The target is a thylakoid-associated protein from Nostocales.

Target sequence: MTEQELLEAMKLTIIARDWQGYLSFRRQLIALDPKFQSKMRAFYEELSDADLIAYADYFGFDQKLPNHIKEYLKIKEKAKQEERERLAQERTSAWETTIQSSKPILRKPSKD

Starting nanobody, numbered sequentially along the chain: QVQLQESGGGLVQAGGSLRLSCAVSGISISNRNMYWYRQAPGKQRELVAIIKPDGEGFYADSAKGRFTISRDNTKNTVYLQMDNLKPEDTAVYYCNAYYNDEWYWGQGTQVTVSS

The predicted pose of the binder on its target:
């Protein structure tokens, strides 16, 4: 396959959310042009925001992603961290209530 | 041995329809994406359509609204319904699959659209 055929296949596989197909075509493209990774910014600019969001949700951070997509990833990670902290607080509170009702000298283990 | 066999090509007048079939043996298509490509004489190969295991199809701009990819997992077969055919659709059509880190291709079926 030529470079242009591979680029078009890569776009369609992203639209289809076909990540294994995308990776296979991308590997073939890098074998033809080992410096293609430096061109990823131009490739991302050809994709819709919906496709880039799905791409970023699957592959994670890439410095060459458009700034608004990198910001989307930061907001998503912050929301995940806040939920982890909320669940940890629930477990700590339940443990503290149990300890208060049985042995008041026991300390809460998660205060460190 | 993975084998893909395309059929259903032929000569058709512009505005006509064809249904291509791709019979697959050696692997099950049930949990796999399947693909149709085409290559016209003197032109680059073009990925035409992708079908996902759940039956959702995705199409190149040149095929949108005219082509429909479908699958029958019980027959281990993929189809390409081509409607409102144009002379520009004249090509060899190939189905393919990605399996065990390799791409498998059929031998192709010729579609010729006359004006």
């Amino acid at each position: 396959m030529t470079e242009q055929e591979l680029l078009e296949a890569m776009k369609l596989t992203i639209i289809a959310r076909d990540w294994q197909g995308y990776l296979s075509f991308r590997r073939q493209l890098i074998a033809l042009d080992p410096k293609f990774q430096s061109k990823m910014r131009a490739f991302y600019e050809e994709l819709s925001d919906a496709d880039l969001i799905a791409y970023a949700d699957y592959f994670g951070f890439d410095q060459k992603l458009p700034n608004h997509i990198k910001e989307y990833l930061k907001i998503k990670e912050k929301a995940k961290q806040e939920e982890r902290e909320r669940l940890a607080q629930e477990r700590t509170s339940a443990w503290e209530t149990t300890i208060q009702s049985s042995k008041p000298i026991l300390r809460k283990p998660s205060k460190d | 041995q993975v084998q893909l066999q395309e059929s259903g090509g032929g000569l058709v007048q512009a505005g006509g329809s064809l249904r291509l079939s791709c019979a697959v043996s050696g692997i099950s298509i049930s949990n796999r994406n399947m693909y149709w490509y085409r290559q016209a004489p003197g032109k680059q190969r073009e990925l035409v359509a992708i079908i996902k295991p759940d039956g959702e199809g995705f199409y190149a701009d040149s095929a949108k609204g005219r082509f429909t990819i479908s699958r029958d997992n019980t027959k281990n077969t993929v189809y390409l319904q081509m409607d409102n055919l144009k002379p520009e659709d004249t090509a060899v059509y190939y189905c393919n699959a990605y399996y065990n880190d390799e791409w498998y291709w059929g031998q192709g079926t010729q579609v010729t659209v006359s004006s």

Every structure and every change in binding here is a computer's prediction, not a measurement.

We begin with the starting nanobody as our template. Carrying phenylalanine 58 to leucine, the complex is predicted to be far less stable. In the template, this CDR2 ring rests against the target's Ile15 and Ala16. Leucine is also hydrophobic, but smaller and not flat, and with it no reliable pose emerges. Perhaps this patch needs the broad face of a ring. We keep Phe58.

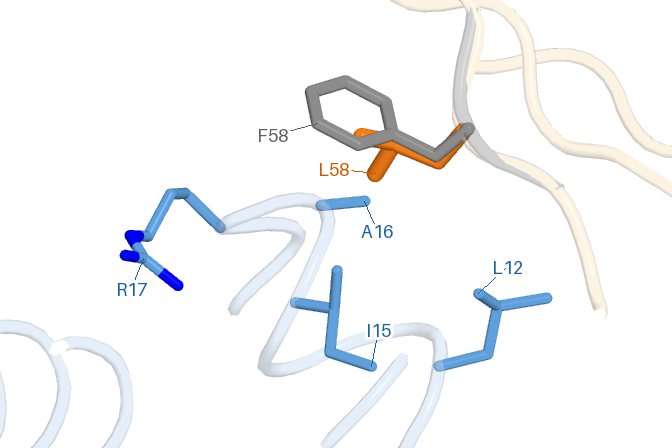
Phenylalanine 58 to leucine, laid onto the earlier pose near target Leu12, Ile15, Ala16 and Arg17, with the old side chain gray, the new one orange and the target's residues blue. These views use one predicted model apiece and draw its polar contacts as dashes; the description keeps to bonds found in a majority of the models.

Trial two brings arginine 32 to leucine, tyrosine 98 to leucine and tyrosine 99 to isoleucine, and the binder is now expected to bind more readily. Tyr98, in CDR3, lay against the target's Ser24 and hydrogen-bonded to its Arg27. Leu98 gives up both and settles against the target's Gln20, while the binder's Ile50 loses touch with target Ala16. Positions 32 and 99 make no steady contact before or after. So that hydrogen bond appears dispensable, though we cannot say which substitution brings the gain. All three enter the template.

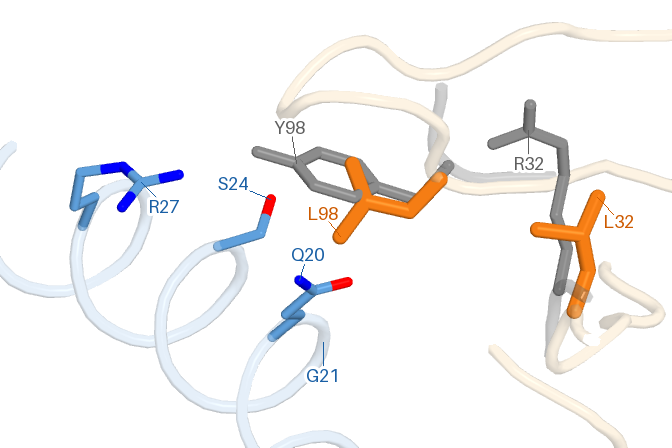
Tyrosine 98 to leucine and arginine 32 to leucine, with target Gln20, Gly21, Ser24 and Arg27.

If we change tyrosine 35 to isoleucine, the prediction is that the binder will bind worse. This CDR1 tyrosine hydrogen-bonds to the target's Asp18. Isoleucine is shorter and has no hydroxyl to offer a carboxylate. It lies against target Ala16 instead, and the nanobody takes a different pose. Tyr35 stays.

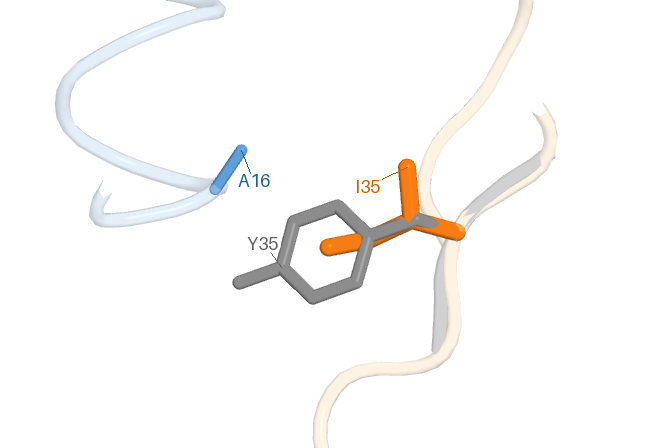
Tyrosine 35 to isoleucine beside target Ala16, with the old binder laid onto the new pose.

With isoleucine 50 to valine, phenylalanine 58 to glycine and leucine 98 to phenylalanine, the modelled complex looks far less stable than the template. Ile50 covered the target's Leu12 and Thr13, Phe58 its Ile15 and Ala16, and Leu98 its Gln20. The variant has no dependable pose. Stripping hydrophobic surface from two CDR2 positions is a plausible cause, but the new ring at 98 may contribute too. None of these is kept.

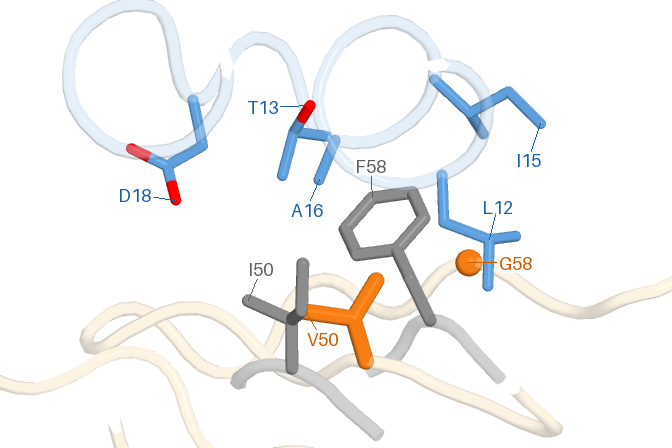
Isoleucine 50 to valine and phenylalanine 58 to glycine, with target Leu12, Thr13, Ile15, Ala16 and Asp18.

Next come serine 28 to threonine and tyrosine 59 to leucine, and the binder is predicted to engage the target more readily. Position 28, in CDR1, has no steady contact either way, and position 59, in CDR2, only grazes the target's Leu12 with either side chain. The binder's Ile50 does regain its contact with target Ala16, so the benefit may be an indirect adjustment of CDR2. We carry both forward without being able to divide the credit.

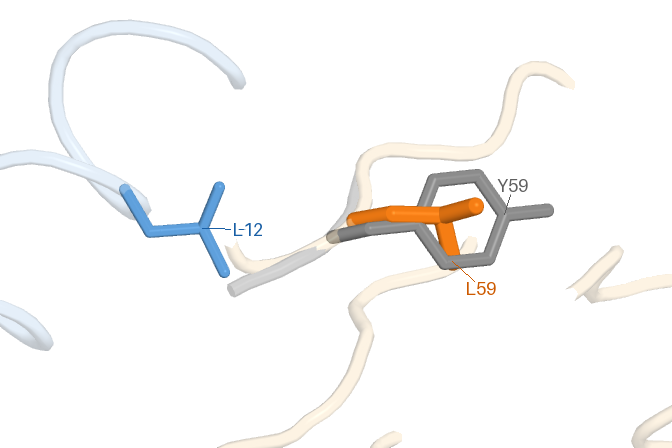
Tyrosine 59 to leucine, with target Leu12.

Make lysine 52 to aspartate and tryptophan 103 to methionine, and the binder is expected to bind worse. Lys52, in CDR2, donated a hydrogen bond to the backbone of target Ala16. Aspartate cannot donate to a carbonyl, and it finds no steady partner. Trp103, in CDR3, hydrogen-bonded to the target's Ser24 and lay across Ser24 and Phe25, whereas methionine merely brushes those residues and Gln28. The binder's Asn33 gains some packing on target Asp18, apparently too little to compensate. Either loss could matter, and the template stands.

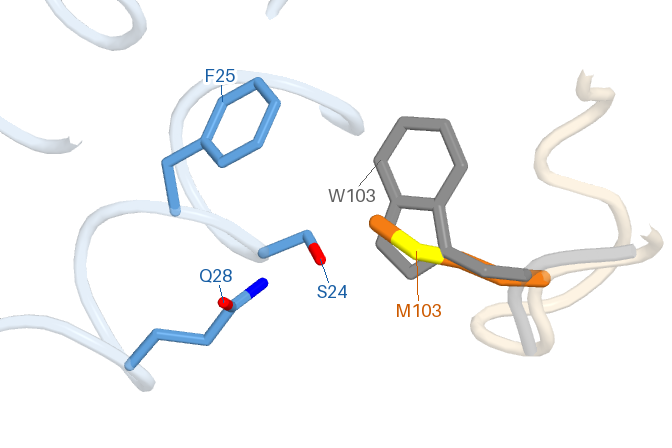
Tryptophan 103 to methionine, with target Ser24, Phe25 and Gln28.

Carrying asparagine 33 to aspartate and phenylalanine 58 to tyrosine, the complex is computed to be far less stable. Asn33, in CDR1, hydrogen-bonded to the target's Asp18, and an aspartate here would bring two negative charges together. Tyrosine keeps the ring at 58 but adds a polar group near the target's nonpolar Ile15 and Ala16. With no trustworthy pose, both explanations remain conjecture. We keep neither substitution.

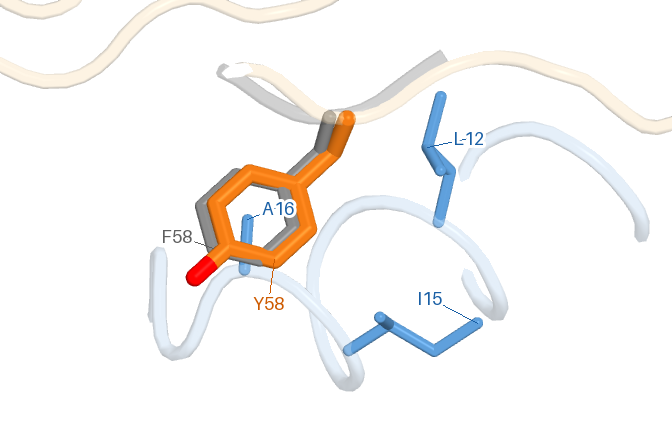
Phenylalanine 58 to tyrosine, with target Leu12, Ile15 and Ala16.

In trial eight we have leucine 98 to phenylalanine and aspartate 101 to proline, and the binder is predicted to bind far less readily. Phe98 rests on the target's Gln20 just as leucine did. Asp101 only skimmed that glutamine, and proline makes no steady contact. These small differences do not explain so large a drop. Proline may constrain CDR3, or the ring may fit awkwardly. The template is unchanged.

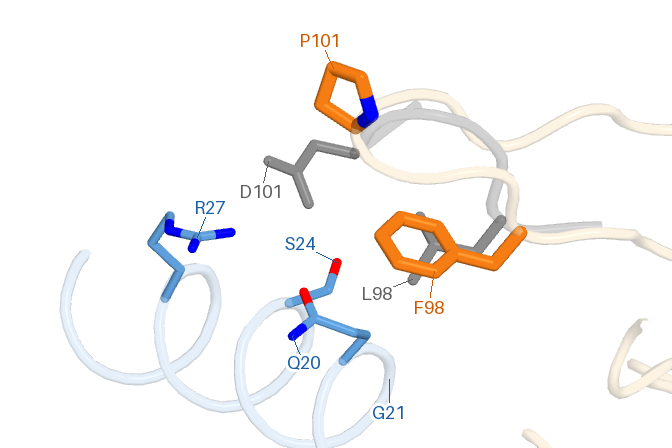
Leucine 98 to phenylalanine and aspartate 101 to proline, with target Gln20, Gly21, Ser24 and Arg27.

If tyrosine 35 to phenylalanine is the only substitution, the binder is expected to bind far worse. This is a clean comparison, because the ring remains and only the hydroxyl goes. That group made the hydrogen bond to the target's Asp18, and without it no convincing pose is found. We can infer that this polar link helps position the nanobody, and we retain the tyrosine.

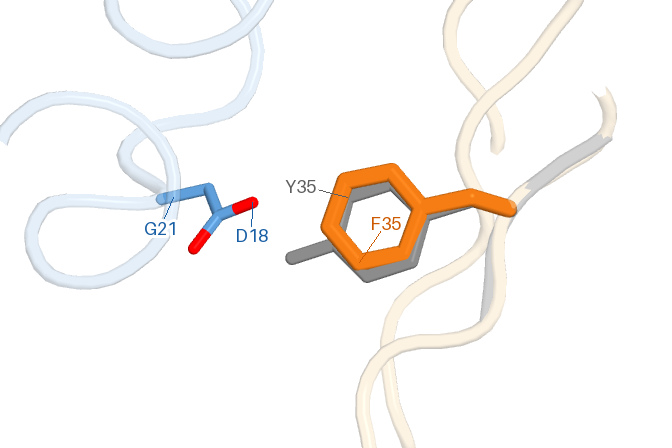
Tyrosine 35 to phenylalanine, laid onto the earlier pose near target Asp18 and Gly21.

With glutamate 102 to isoleucine, the predicted complex is more stable than the template. Neither side chain at this CDR3 position touches the target steadily. Elsewhere, the binder's Tyr35 now packs against target Asp18 as well as hydrogen-bonding to it. The effect seems indirect: isoleucine may steady the loop, or removing a negative charge may help near the target's acidic residues. Ile102 joins the template.

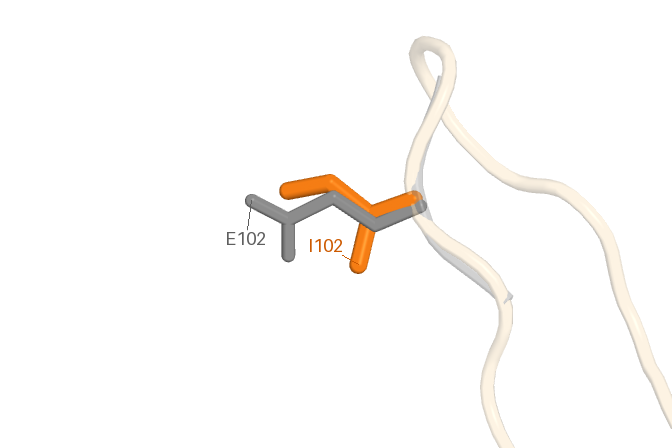
Glutamate 102 to isoleucine, with no target residue close enough to be drawn.

Now take tyrosine 35 to tryptophan, and the modelled binder binds far less readily. Tryptophan can donate a hydrogen bond, but from a different place on a larger ring. It leaves the target's Asp18 and lies against its Thr13. The pose shifts, and the binder's framework residue Gln44 loses its packing on target Met1 and its hydrogen bonds to the backbone of Met1 and Thr2. A local misfit thus seems to spread across the interface. We stay with tyrosine.

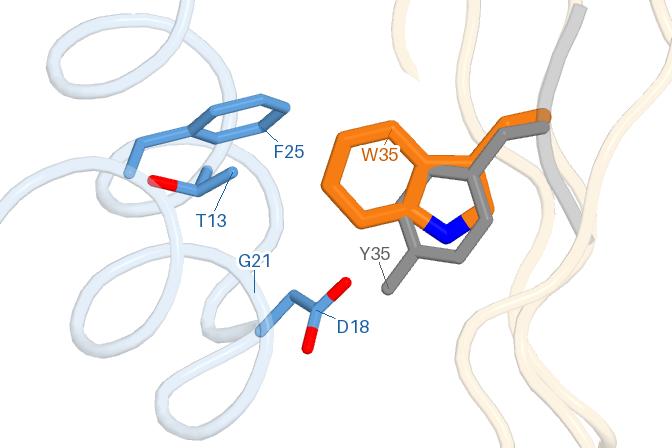
Tyrosine 35 to tryptophan, with target Thr13, Asp18, Gly21 and Phe25.

Should we make isoleucine 50 to asparagine, binding is predicted to be far worse. Ile50 sits on the target's Leu12, Thr13 and Ala16, a largely nonpolar stretch of helix. An amide would probably shed its water there without finding good partners, and the variant yields no reliable pose. Ile50 remains.

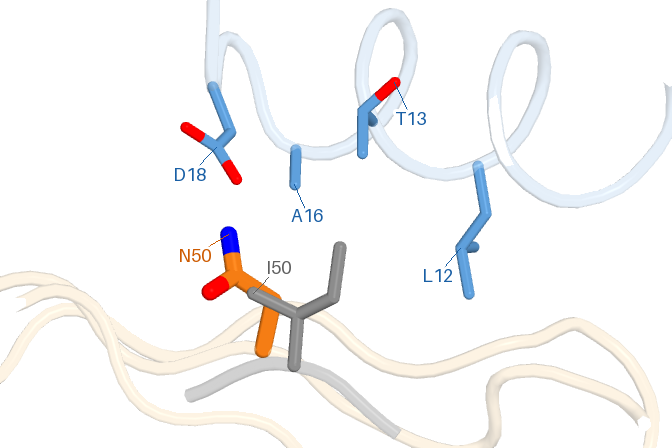
Isoleucine 50 to asparagine, with target Leu12, Thr13, Ala16 and Asp18.

Carrying isoleucine 50 to leucine, the complex is expected to be less stable. Leucine reaches the same target residues, Leu12, Thr13 and Ala16, but its neighbours adjust. The binder's Phe58 gains contact with target Leu12, while its Tyr35 and Tyr37 lose their packing on target Asp18 and Met1, respectively. The binder's Glu46 also comes close to the like-charged Glu5 of the target. Branching appears to matter here as well as hydrophobicity, so we keep isoleucine.

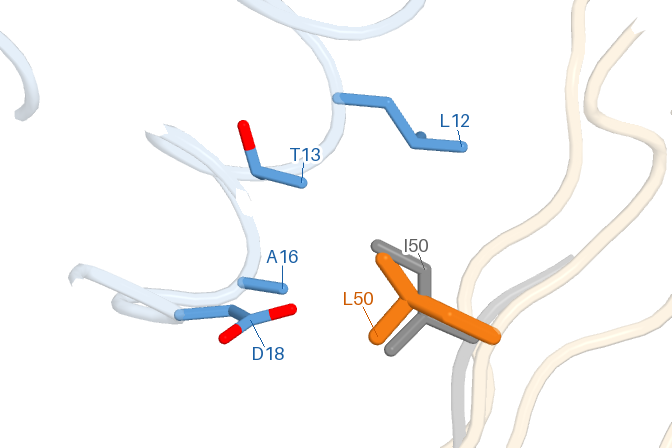
Isoleucine 50 to leucine, with target Leu12, Thr13, Ala16 and Asp18.

Trial fourteen is tyrosine 35 to valine, and the binder is computed to bind far less readily. Tyrosine both leaned on the target's Asp18 and hydrogen-bonded to it. Valine has no donor and probably lacks the reach, and no credible pose is found. The template holds.

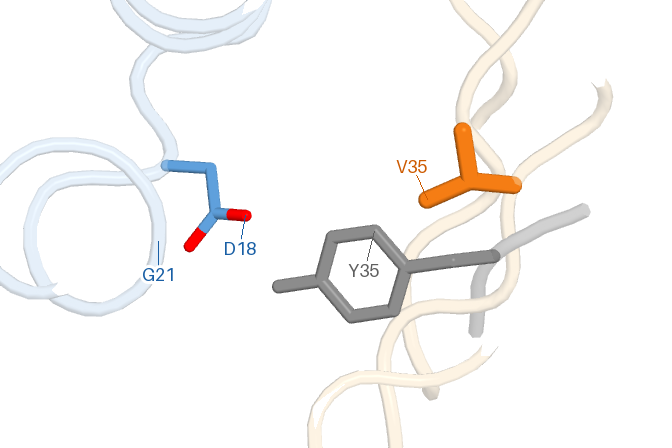
Tyrosine 35 to valine, with target Asp18 and Gly21.

If we combine tyrosine 35 to asparagine with aspartate 101 to tyrosine, the binder is expected to bind far worse. Asparagine can donate a hydrogen bond, but may be too short to reach the target's Asp18 as Tyr35 does. In the current template, Asp101 forms a salt bridge with the target's Arg27, which an uncharged tyrosine cannot reproduce. There is no dependable pose to help us separate the effects, and both substitutions are dropped.

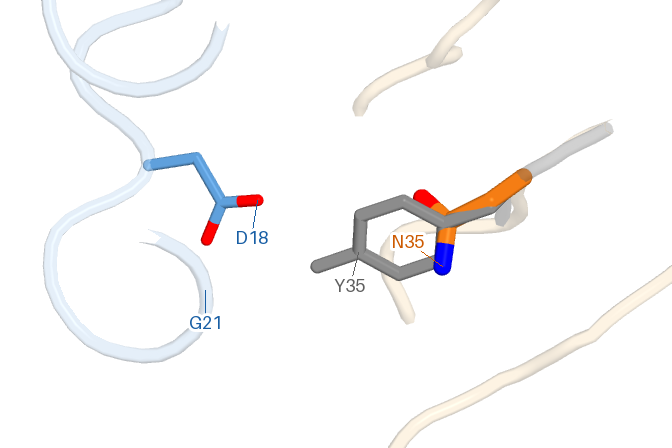
Tyrosine 35 to asparagine, laid onto the earlier pose near target Asp18 and Gly21.

With leucine 59 to phenylalanine and leucine 98 to asparagine, the predicted complex is far less stable than the template. Position 59 still only grazes the target's Leu12. Leu98 was seated against target Gln20, whereas asparagine makes just glancing contact with Gln20 and Ser24. The binder's Asp101 gains a hydrogen bond to target Ser24, but its Tyr35 loses packing on target Asp18. Looser packing may explain the drop, though neither substitution is tested alone. Neither is kept.

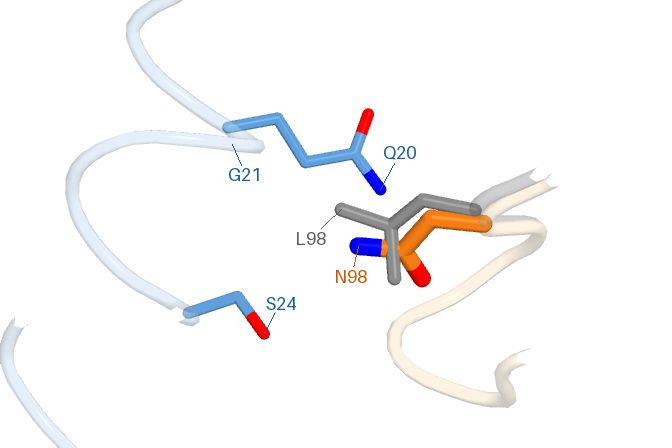
Leucine 98 to asparagine, with target Gln20, Gly21 and Ser24.

The best design overall is therefore the template from trial ten. It carries Thr28, Leu32, Leu59, Leu98, Ile99 and Ile102, and is predicted to bind far better than the starting nanobody, with a confidently modelled interface.

Final sequence: QVQLQESGGGLVQAGGSLRLSCAVSGITISNLNMYWYRQAPGKQRELVAIIKPDGEGFLADSAKGRFTISRDNTKNTVYLQMDNLKPEDTAVYYCNALINDIWYWGQGTQVTVSS

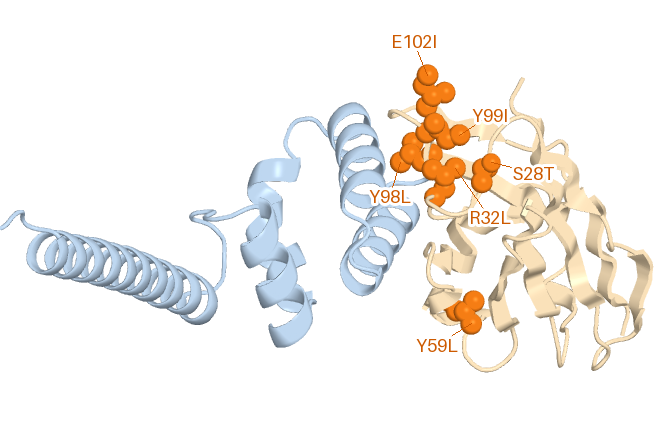
The whole final complex, with the target pale blue, the binder pale orange and the side chains that differ from the start as orange spheres.

So what does this target want? At its Asp18, the predictions favor neutral hydrogen-bond donors on the binder: Asn33 and especially Tyr35, where every replacement tried fares worse. Over its Leu12, Thr13, Ile15 and Ala16, they favor closely fitted hydrophobic side chains, Ile50 and Phe58, with the binder's Lys52 donating to the backbone nearby. In CDR3, the favored design places Leu98 against target Gln20, Asp101 opposite target Arg27, and Trp103 on target Ser24 and Phe25, though those positions are only tested alongside other changes. The framework completes the surface, with the binder's Tyr37, Gln44, Glu46 and Leu47 meeting the target's N-terminal stretch and Phe25.

The predictions argue against losing the hydroxyl at binder position 35, putting a polar or differently branched side chain at 50, or shrinking the ring at 58. More tentatively, they discourage acidic residues at 33 and 52. The room for predicted improvement lies mostly at the margins, in loop residues that hardly touch the target, with the central contacts left intact.